# Side-chain edits to a minibinder against a phage protein

The target, a phage protein, presents a largely helical site in which aliphatic side chains, a methionine and a tyrosine lie among small hydroxyl residues, lysines and glutamates. A binder has to cover nonpolar surface here while compensating any polar group that it takes away from water.

Target sequence: MEPKKPSPVDGVIMTSLDVLRKAKPEAQDEYALSMFATAIRQKLQRSRDKGRGGWIDCDENVLLDGFAEHALKGNENNLLDLATFLMFMWVRGIDDAKIPPALEKARQHKVTEAWDQINEGRTSYAGKAGGKRQFVEVPRRKGRPERLA

Starting design, a helical minibinder of 70 residues: MSYEELKEYYKKQIEEFEKIAEKTGDEDLEFYLELLKNAFRGFEKLGEEDDRILAQLEAAEFEFVKRARR

Predicted structure:
């Protein structure tokens, strides 16, 4: 595996950490908390601007599944998404014991999606007119799921 | 706002914040300004919008203003 090239985004993270290292040790926790909380606040504002919301009344599984699915994605903005889901779950009082089953469900869904993509590729070459195969339904939730971050 | 509009916006904000931080000498203002400038360099280097860099720009700007109003 070739060495990973630092992206400009990785560069910003690295230099931001260097700025934090210059602060007195007593202040580092407060600066990190303040910056992280503000980043979440502004991500929530952008989500509301896109018409997203409803975390306070949605089915618990919307939050649990959302958290689990984002935890397994590995994309670049994942930490703020994860933190936002955790904040909602914490405020809602969702039992921590429900997290491992949600992760297992998301893991199984990801395996099924990879399988469907392979089969769609093969089906698309040979039988496109017949539509798409659907082996596993996305978990049903009451109401429309909202992307909260 | 487009990438170019955001770039001009933050360039102007940084110039104003530099004046405020220099005048006050406040340690917290200097922290948030330095963070904002580091994020802005990455924003310029990338040449396009990125949510992670934007989050840093927005948070550092907000925290600077919040502290400056104190």
């Amino acid at each position: 595996m070739e060495p990973k090239k630092p992206s400009p985004v990785d560069g910003v993270i690295m230099t931001s950490l260097d700025v934090l290292r210059k602060a007195k040790p007593e202040a580092q926790d407060e600066y990190a908390l303040s910056m992280f909380a503000t980043a979440i606040r502004q991500k929530l504002q952008r989500s509301r601007d896109k018409g997203r919301g409803g975390w306070i009344d949605c089915d618990e599984n919307v939050l649990l599944d959302g958290f689990a699915e984002h935890a397994l994605k590995g994309n670049e903005n994942n930490l703020l998404d994860l933190a936002t889901f955790l904040m909602f779950m914490w405020v809602r009082g969702i039992d921590d014991a429900k997290i491992p089953p949600a992760l297992e469900k998301a893991r199984q869904h990801k395996v099924t999606e990879a399988w469907d993509q392979i089969n769609e590729g093969r089906t698309s070459y040979a039988g496109k007119a017949g539509g798409k195969r659907q082996f596993v339904e996305v978990p049903r939730r009451k109401g429309r799921p909202e992307r909260l971050a | 706002m487009s990438y170019e509009e955001l770039k001009e916006y933050y360039k102007k904000q940084i110039e104003e914040f530099e004046k405020i931080a220099e005048k006050t000498g406040d340690e917290d203002l200097e922290f948030y300004l330095e963070l904002l400038k580091n994020a802005f360099r990455g924003f310029e280097k990338l040449g396009e919008e990125d949510d992670r860099i934007l989050a840093q720009l927005e948070a550092a700007e907000f925290e600077f203003v919040k502290r400056a109003r104190r």

All structures and binding outcomes described here are computational estimates, and none has been measured. Each variant is made from, and compared with, the current lead, which at first is the starting design. Target residues are always labelled as such, and all others belong to the binder.

(1) D50N neutralizes a loop residue that rests against target V9, and A55I enlarges a helix 3 residue with no consistent target contact. Computed binding goes up, and the variant becomes the current lead. N50 stays on target V9, while I55 reaches target M35, T38, A39 and Q42. In helix 2, F31 trades target V19 and L20 for target K22, and Y32 meets target A27. The new packing of isoleucine is a likely source of the gain, although the two edits are not separated.

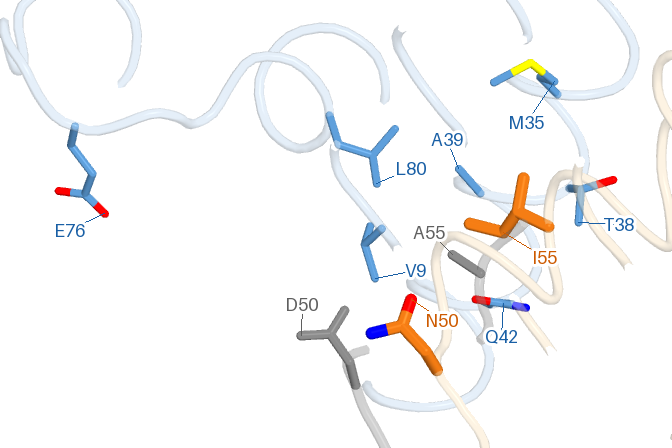
A55I and D50N with target V9, M35, T38, A39 and Q42; old side chains are gray, new ones orange and target residues blue. Each close-up shows one of several predicted models, with close polar atoms joined by dashes; the text follows the consensus of the predictions, so the two can differ.

(2) L54D and E58Q alter helix 3, where L54 has no regular partner on the target and E58 lies against target T38. Computed binding goes down sharply, and both edits are dropped. The variant cannot be placed reliably on the target, so its contacts are unknown. Aspartate is a much poorer helix former than leucine and may unsettle the turn that carries I55.

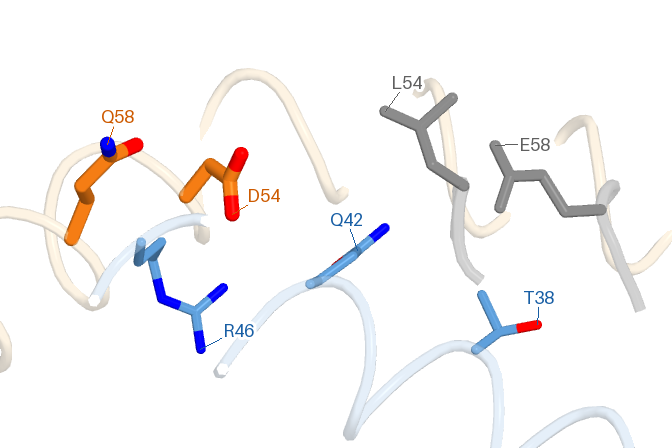
L54D and E58Q, laid onto the earlier design's pose, with target T38, Q42 and R46.

(3) N38L, E58T and A60L are made together. N38, in helix 2, hydrogen-bonds to target S16 and the backbone of target V12, and touches target T15. In helix 3, E58 meets target T38 and A60 grazes target Y31. Computed binding goes down, leaving the current lead in place. No dependable binding geometry emerges. Leucine cannot make the side-chain hydrogen bonds of asparagine, which is one possible cost among several.

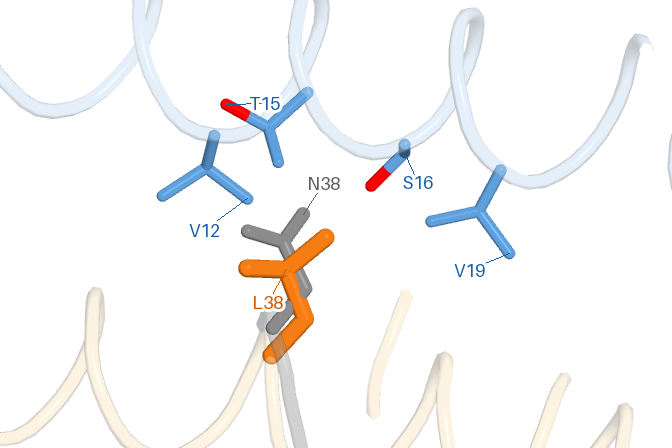
N38L beside target V12, T15, S16 and V19.

(4) L35W and I55Y exchange aliphatic side chains for aromatic ones. L35, in helix 2, contacts target S16, V19 and Y31, and I55 contacts target M35, T38, A39 and Q42. The pair lowers computed binding and is not kept. The modelled complex is uncertain, but either ring may be too large for a position that is already well surrounded.

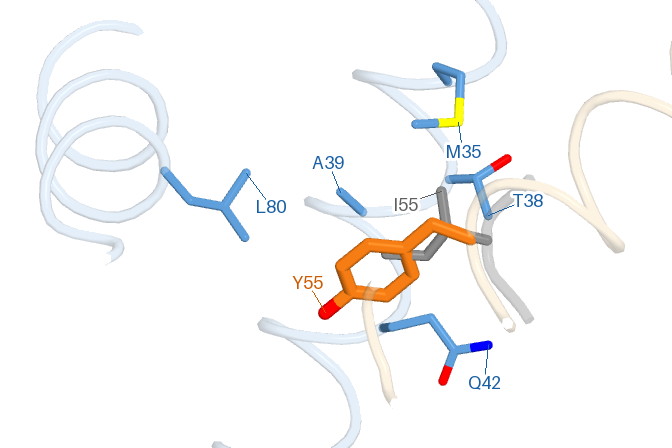
I55Y among target M35, T38, A39, Q42 and L80.

(5) E27K reverses a helix 2 charge that forms a salt bridge with target K24. It comes with F62W, at a helix 3 residue that skims target S34, and E63D, which shortens a side chain that hydrogen-bonds to target S34 and lies against target E30 and Y31. Computed binding falls steeply, and the current lead stands. With no trustworthy placement, the causes are conjectural: K27 could repel target K24, and D63 could fall short of target S34.

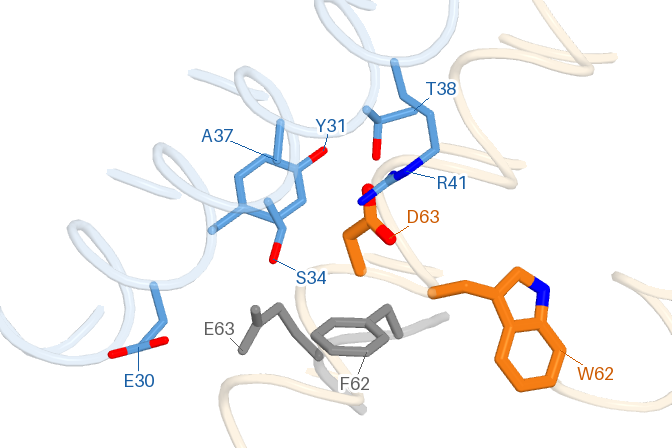
F62W and E63D, superposed on the earlier design's pose, with target E30, Y31, S34 and T38.

(6) Q56M replaces a helix 3 glutamine that hydrogen-bonds to target S16 and touches target M35. Computed binding goes up, and the edit is carried forward. M56 keeps target M35 and adds target V12 and I13. Elsewhere, N38 gains a hydrogen bond to target T15, while the E27 salt bridge and the packing of N50 on target V9 are lost. A flexible nonpolar side chain appears to suit this hydrophobic patch better than an amide does, even at the price of a hydrogen bond.

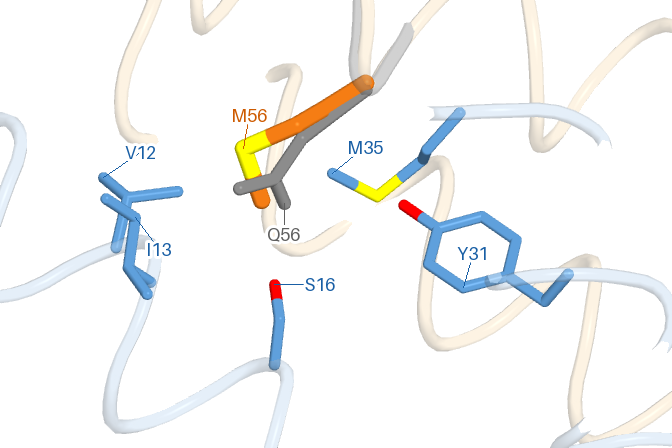
Q56M with target V12, I13, S16, Y31 and M35.

(7) D28M and Y32F make helix 2 less polar. D28 makes only marginal contact with target K24 and A27, and Y32 sits against target A27. Computed binding rises, making this variant the current lead. M28 packs against target E26 and A27, F32 retains target A27, and the salt bridge from E27 to target K24 returns. Methionine plausibly helps by adding packing and removing a negative charge near target E26, although loss of the tyrosine hydroxyl may also contribute.

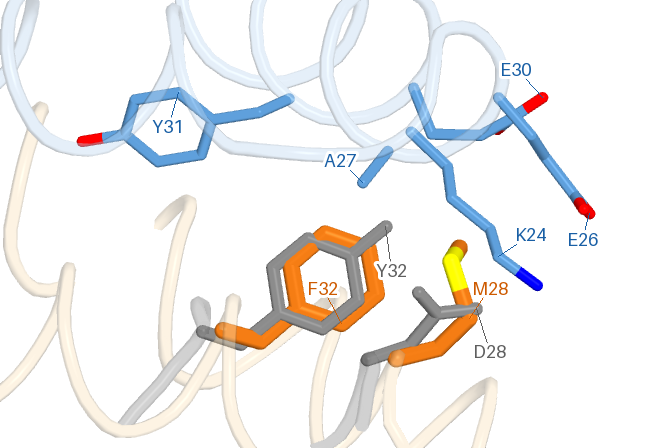
D28M and Y32F near target K24, E26, A27, E30 and Y31.

(8) A60L, now on its own, enlarges the alanine that grazes target Y31. Computed binding goes down by a large margin, so alanine stays. L60 does pack against target Y31, F31 gains target L20 and A59 gains target T38. However, M28, F31 and F32 lose target E26, K22 and A27, respectively. The extra bulk seems to shift the binder and loosen this end of helix 2, and it may also have counted against variant 3.

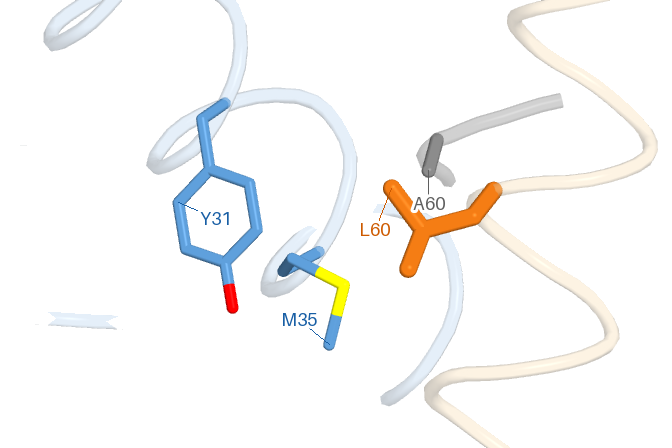
A60L next to target Y31 and M35.

(9) M28D restores aspartate where methionine touches target E26 and A27, and R52Y replaces a helix 3 arginine lying on target V9 and I13. Computed binding goes down, and neither edit is retained. Y52 keeps both partners and adds target M35, whereas D28 only brushes target K24. F32 gains target Y31, and L35 loses target L20. Lost packing at position 28 would agree with variant 7, but the tyrosine may share responsibility.

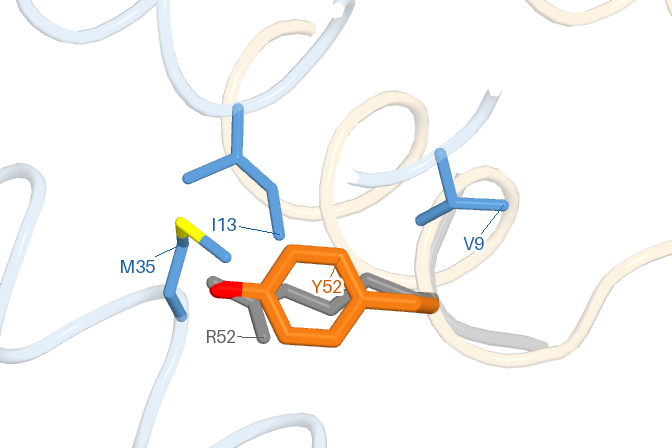
R52Y with target V9, I13 and M35.

(10) L46K changes a helix 2 residue that touches target P8. In helix 3, I55M changes the contact with target M35, T38, A39 and Q42, and A59E replaces an alanine set against target Y31, S34 and M35. A large drop in computed binding follows, and the variant is discarded. Its position on the target is unresolved. Two charges enter sites of nonpolar packing, and glutamate in particular may not fit the space that A59 occupies.

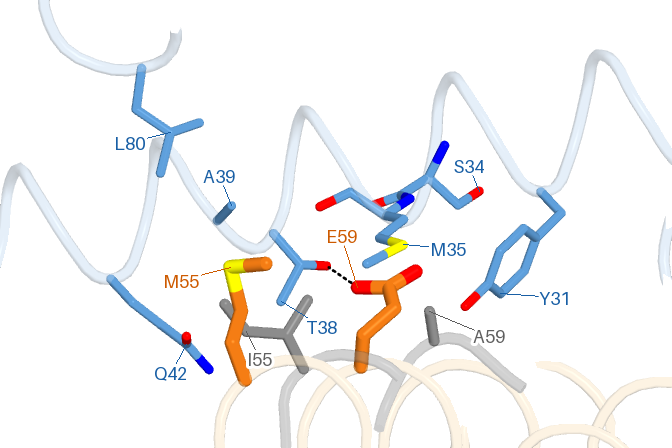
I55M and A59E with target Y31, S34, M35, T38, A39 and Q42.

(11) E27L removes the carboxylate paired with target K24, and I55V trims one carbon from the side chain spanning target M35, T38, A39 and Q42. Computed binding goes down markedly, and the current lead is unchanged. L27 makes no lasting target contact, and V55 keeps its other partners but no longer reaches target Q42. Either the missing salt bridge or the reduced packing could account for the decline.

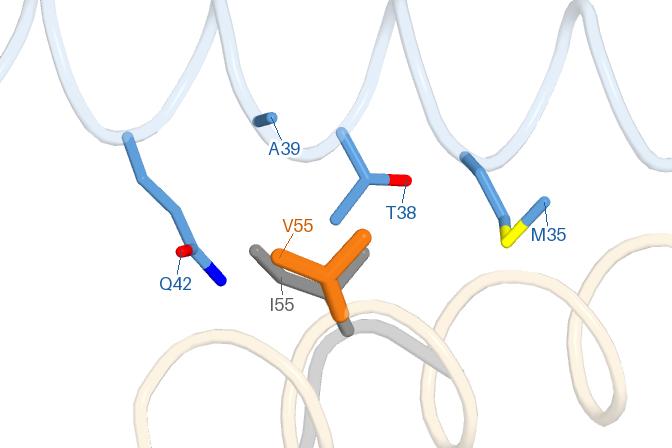
I55V beside target M35, T38, A39 and Q42.

(12) E27Q and E63M neutralize two glutamates. E27 pairs with target K24, while E63 hydrogen-bonds to target S34 and sits close to the like charge of target E30. Computed binding is far lower, so both glutamates remain. Q27 scarcely reaches target K24, and M63 touches target E30 and S34 without the hydrogen bond. M28, F32 and A59 lose contacts, although R52 and A59 make new ones. Any relief of repulsion is apparently outweighed, perhaps by the loss of the salt bridge, the hydrogen bond or both.

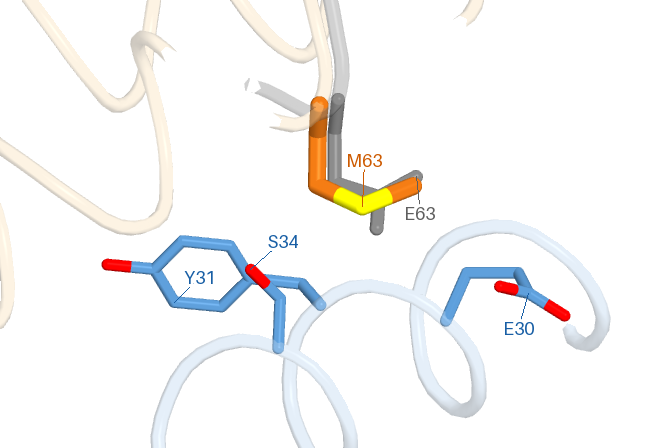
E63M with target E30, Y31 and S34.

(13) S2T adds a methyl group to a loop residue near the N terminus that does not engage the target. Computed binding is essentially unchanged, and the current lead keeps serine. T2 also finds no stable partner, as expected for a position outside the interface.

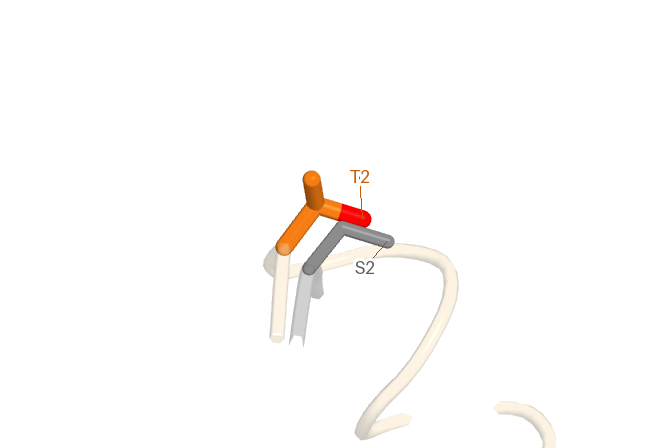
S2T, with no target residue near enough to be drawn.

(14) G47K changes a loop glycine with no persistent target contact, and R52Y again replaces the arginine on target V9 and I13. Computed binding goes down steeply, and the edits are set aside. K47 stays clear of the target and Y52 again adds target M35, so the contacts do not explain the result. The loop may need the backbone freedom of glycine, or tyrosine may be unfavorable both here and in variant 9.

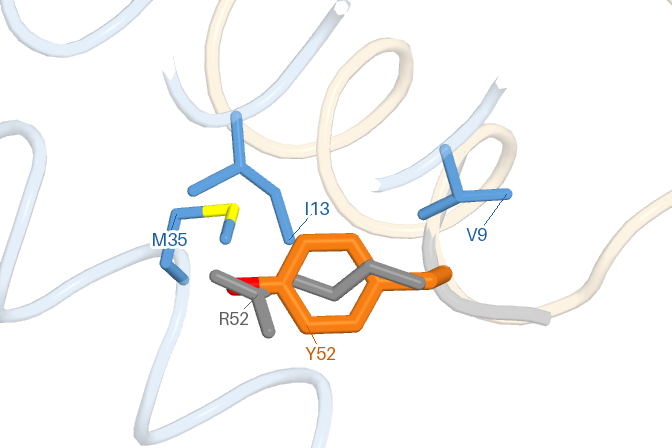
R52Y alongside target V9, I13 and M35.

(15) N38Q lengthens an amide that hydrogen-bonds to target T15 and the backbone of target V12, and E58Y puts a ring where glutamate touches target T38. Computed binding declines, and the current lead holds. Q38 keeps the backbone bond and lies against target T15 and S16, but no longer hydrogen-bonds to the threonine. Y58 still meets target T38, and F31 gains target K24. The shorter amide may have the better geometry, though an effect of Y58 cannot be excluded.

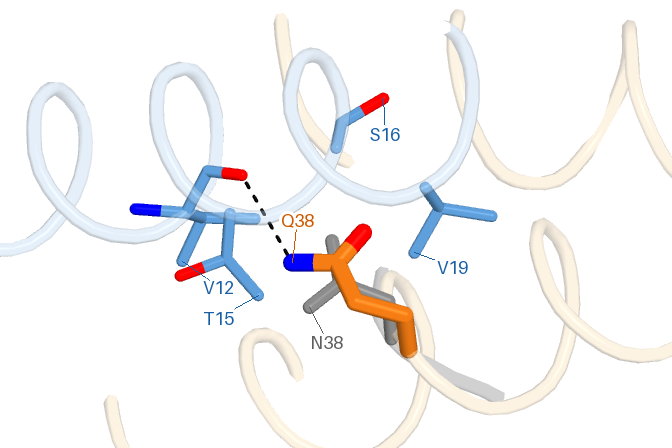
N38Q with target V12, T15, S16 and V19.

(16) M28W enlarges the side chain on target E26 and A27, and N50I replaces a loop asparagine that is now in only faint contact with target V9. Computed binding goes far down, and neither edit is adopted. No reliable arrangement of the complex is predicted. Tryptophan may be too bulky and rigid to stand in for methionine, or branched isoleucine may strain the loop.

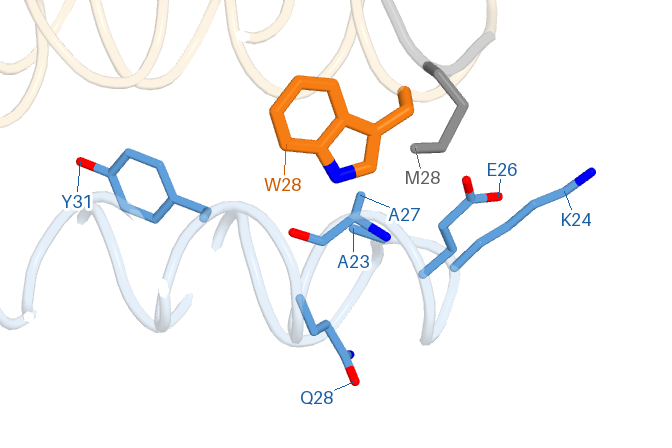
M28W, overlaid on the earlier design's pose, with target A23, K24, E26, A27, Q28 and Y31.

(17) L46V shortens the residue on target P8. In helix 3, F62Y and R67Y change residues that lightly touch target S34 and E26, respectively. Computed binding goes up, and all three edits enter the current lead. V46 and Y62 keep much the same contacts, whereas Y67 hydrogen-bonds to target E26 and packs against target E26 and E30. F31 also gains target K24. The contacts point to Y67, whose ring can cover the glutamate methylenes while its hydroxyl donates a hydrogen bond, but no variant isolates this edit.

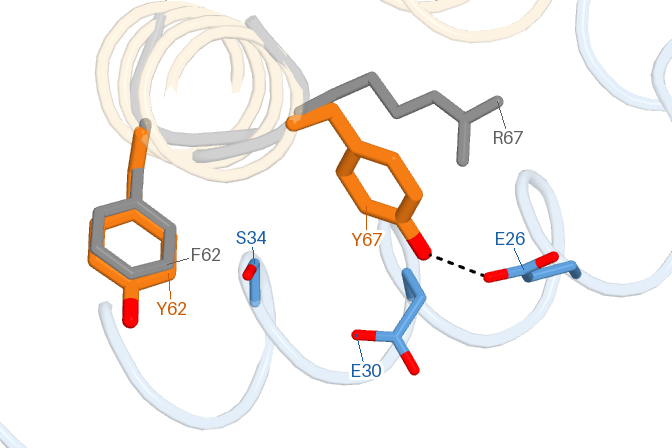
F62Y and R67Y with target E26, E30 and S34.

Variant 17 is the best design overall, with computed binding far above that of the start and a confidently predicted interface. It carries D28M, Y32F, L46V, D50N, A55I, Q56M, F62Y and R67Y.

Final sequence: MSYEELKEYYKKQIEEFEKIAEKTGDEMLEFFLELLKNAFRGFEKVGEENDRILIMLEAAEYEFVKYARR

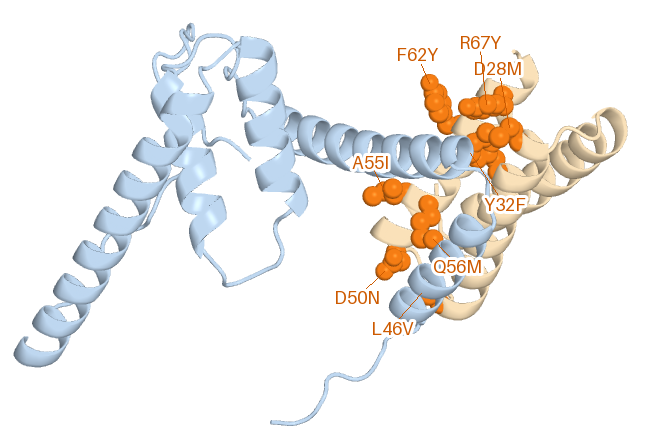
The whole final complex, with the target pale blue, the binder pale orange and side chains that differ from the start as orange spheres.

The predictions favor a binder whose helix 3 brings medium-sized nonpolar side chains to the hydrophobic part of the site: isoleucine at 55 for target M35, T38 and A39, and methionine at 56 near target V12. Small alanines at 59 and 60 lie against target Y31. Helix 2 extends the packing with M28, F31 and F32 around target A27, and with L35 on target V19, L20 and Y31, while V46, N50 and R52 cover the end formed by target P8 and V9. The favored polar residues each have a specific partner: E27 with target K24, N38 with target T15, E63 with target S34, K66 with target E30 and Y67 with target E26.

Single edits give the firmest evidence, supporting methionine over glutamine at 56 and alanine over leucine at 60. The combined edits suggest, less certainly, avoiding large rings at 28, 35, 52 and 55, charges at 46 and 59, and replacement of E27, N38 or E63. Across the site, the predictions favor side chains sized to the available space, and added bulk can lower computed binding even when it makes a new contact.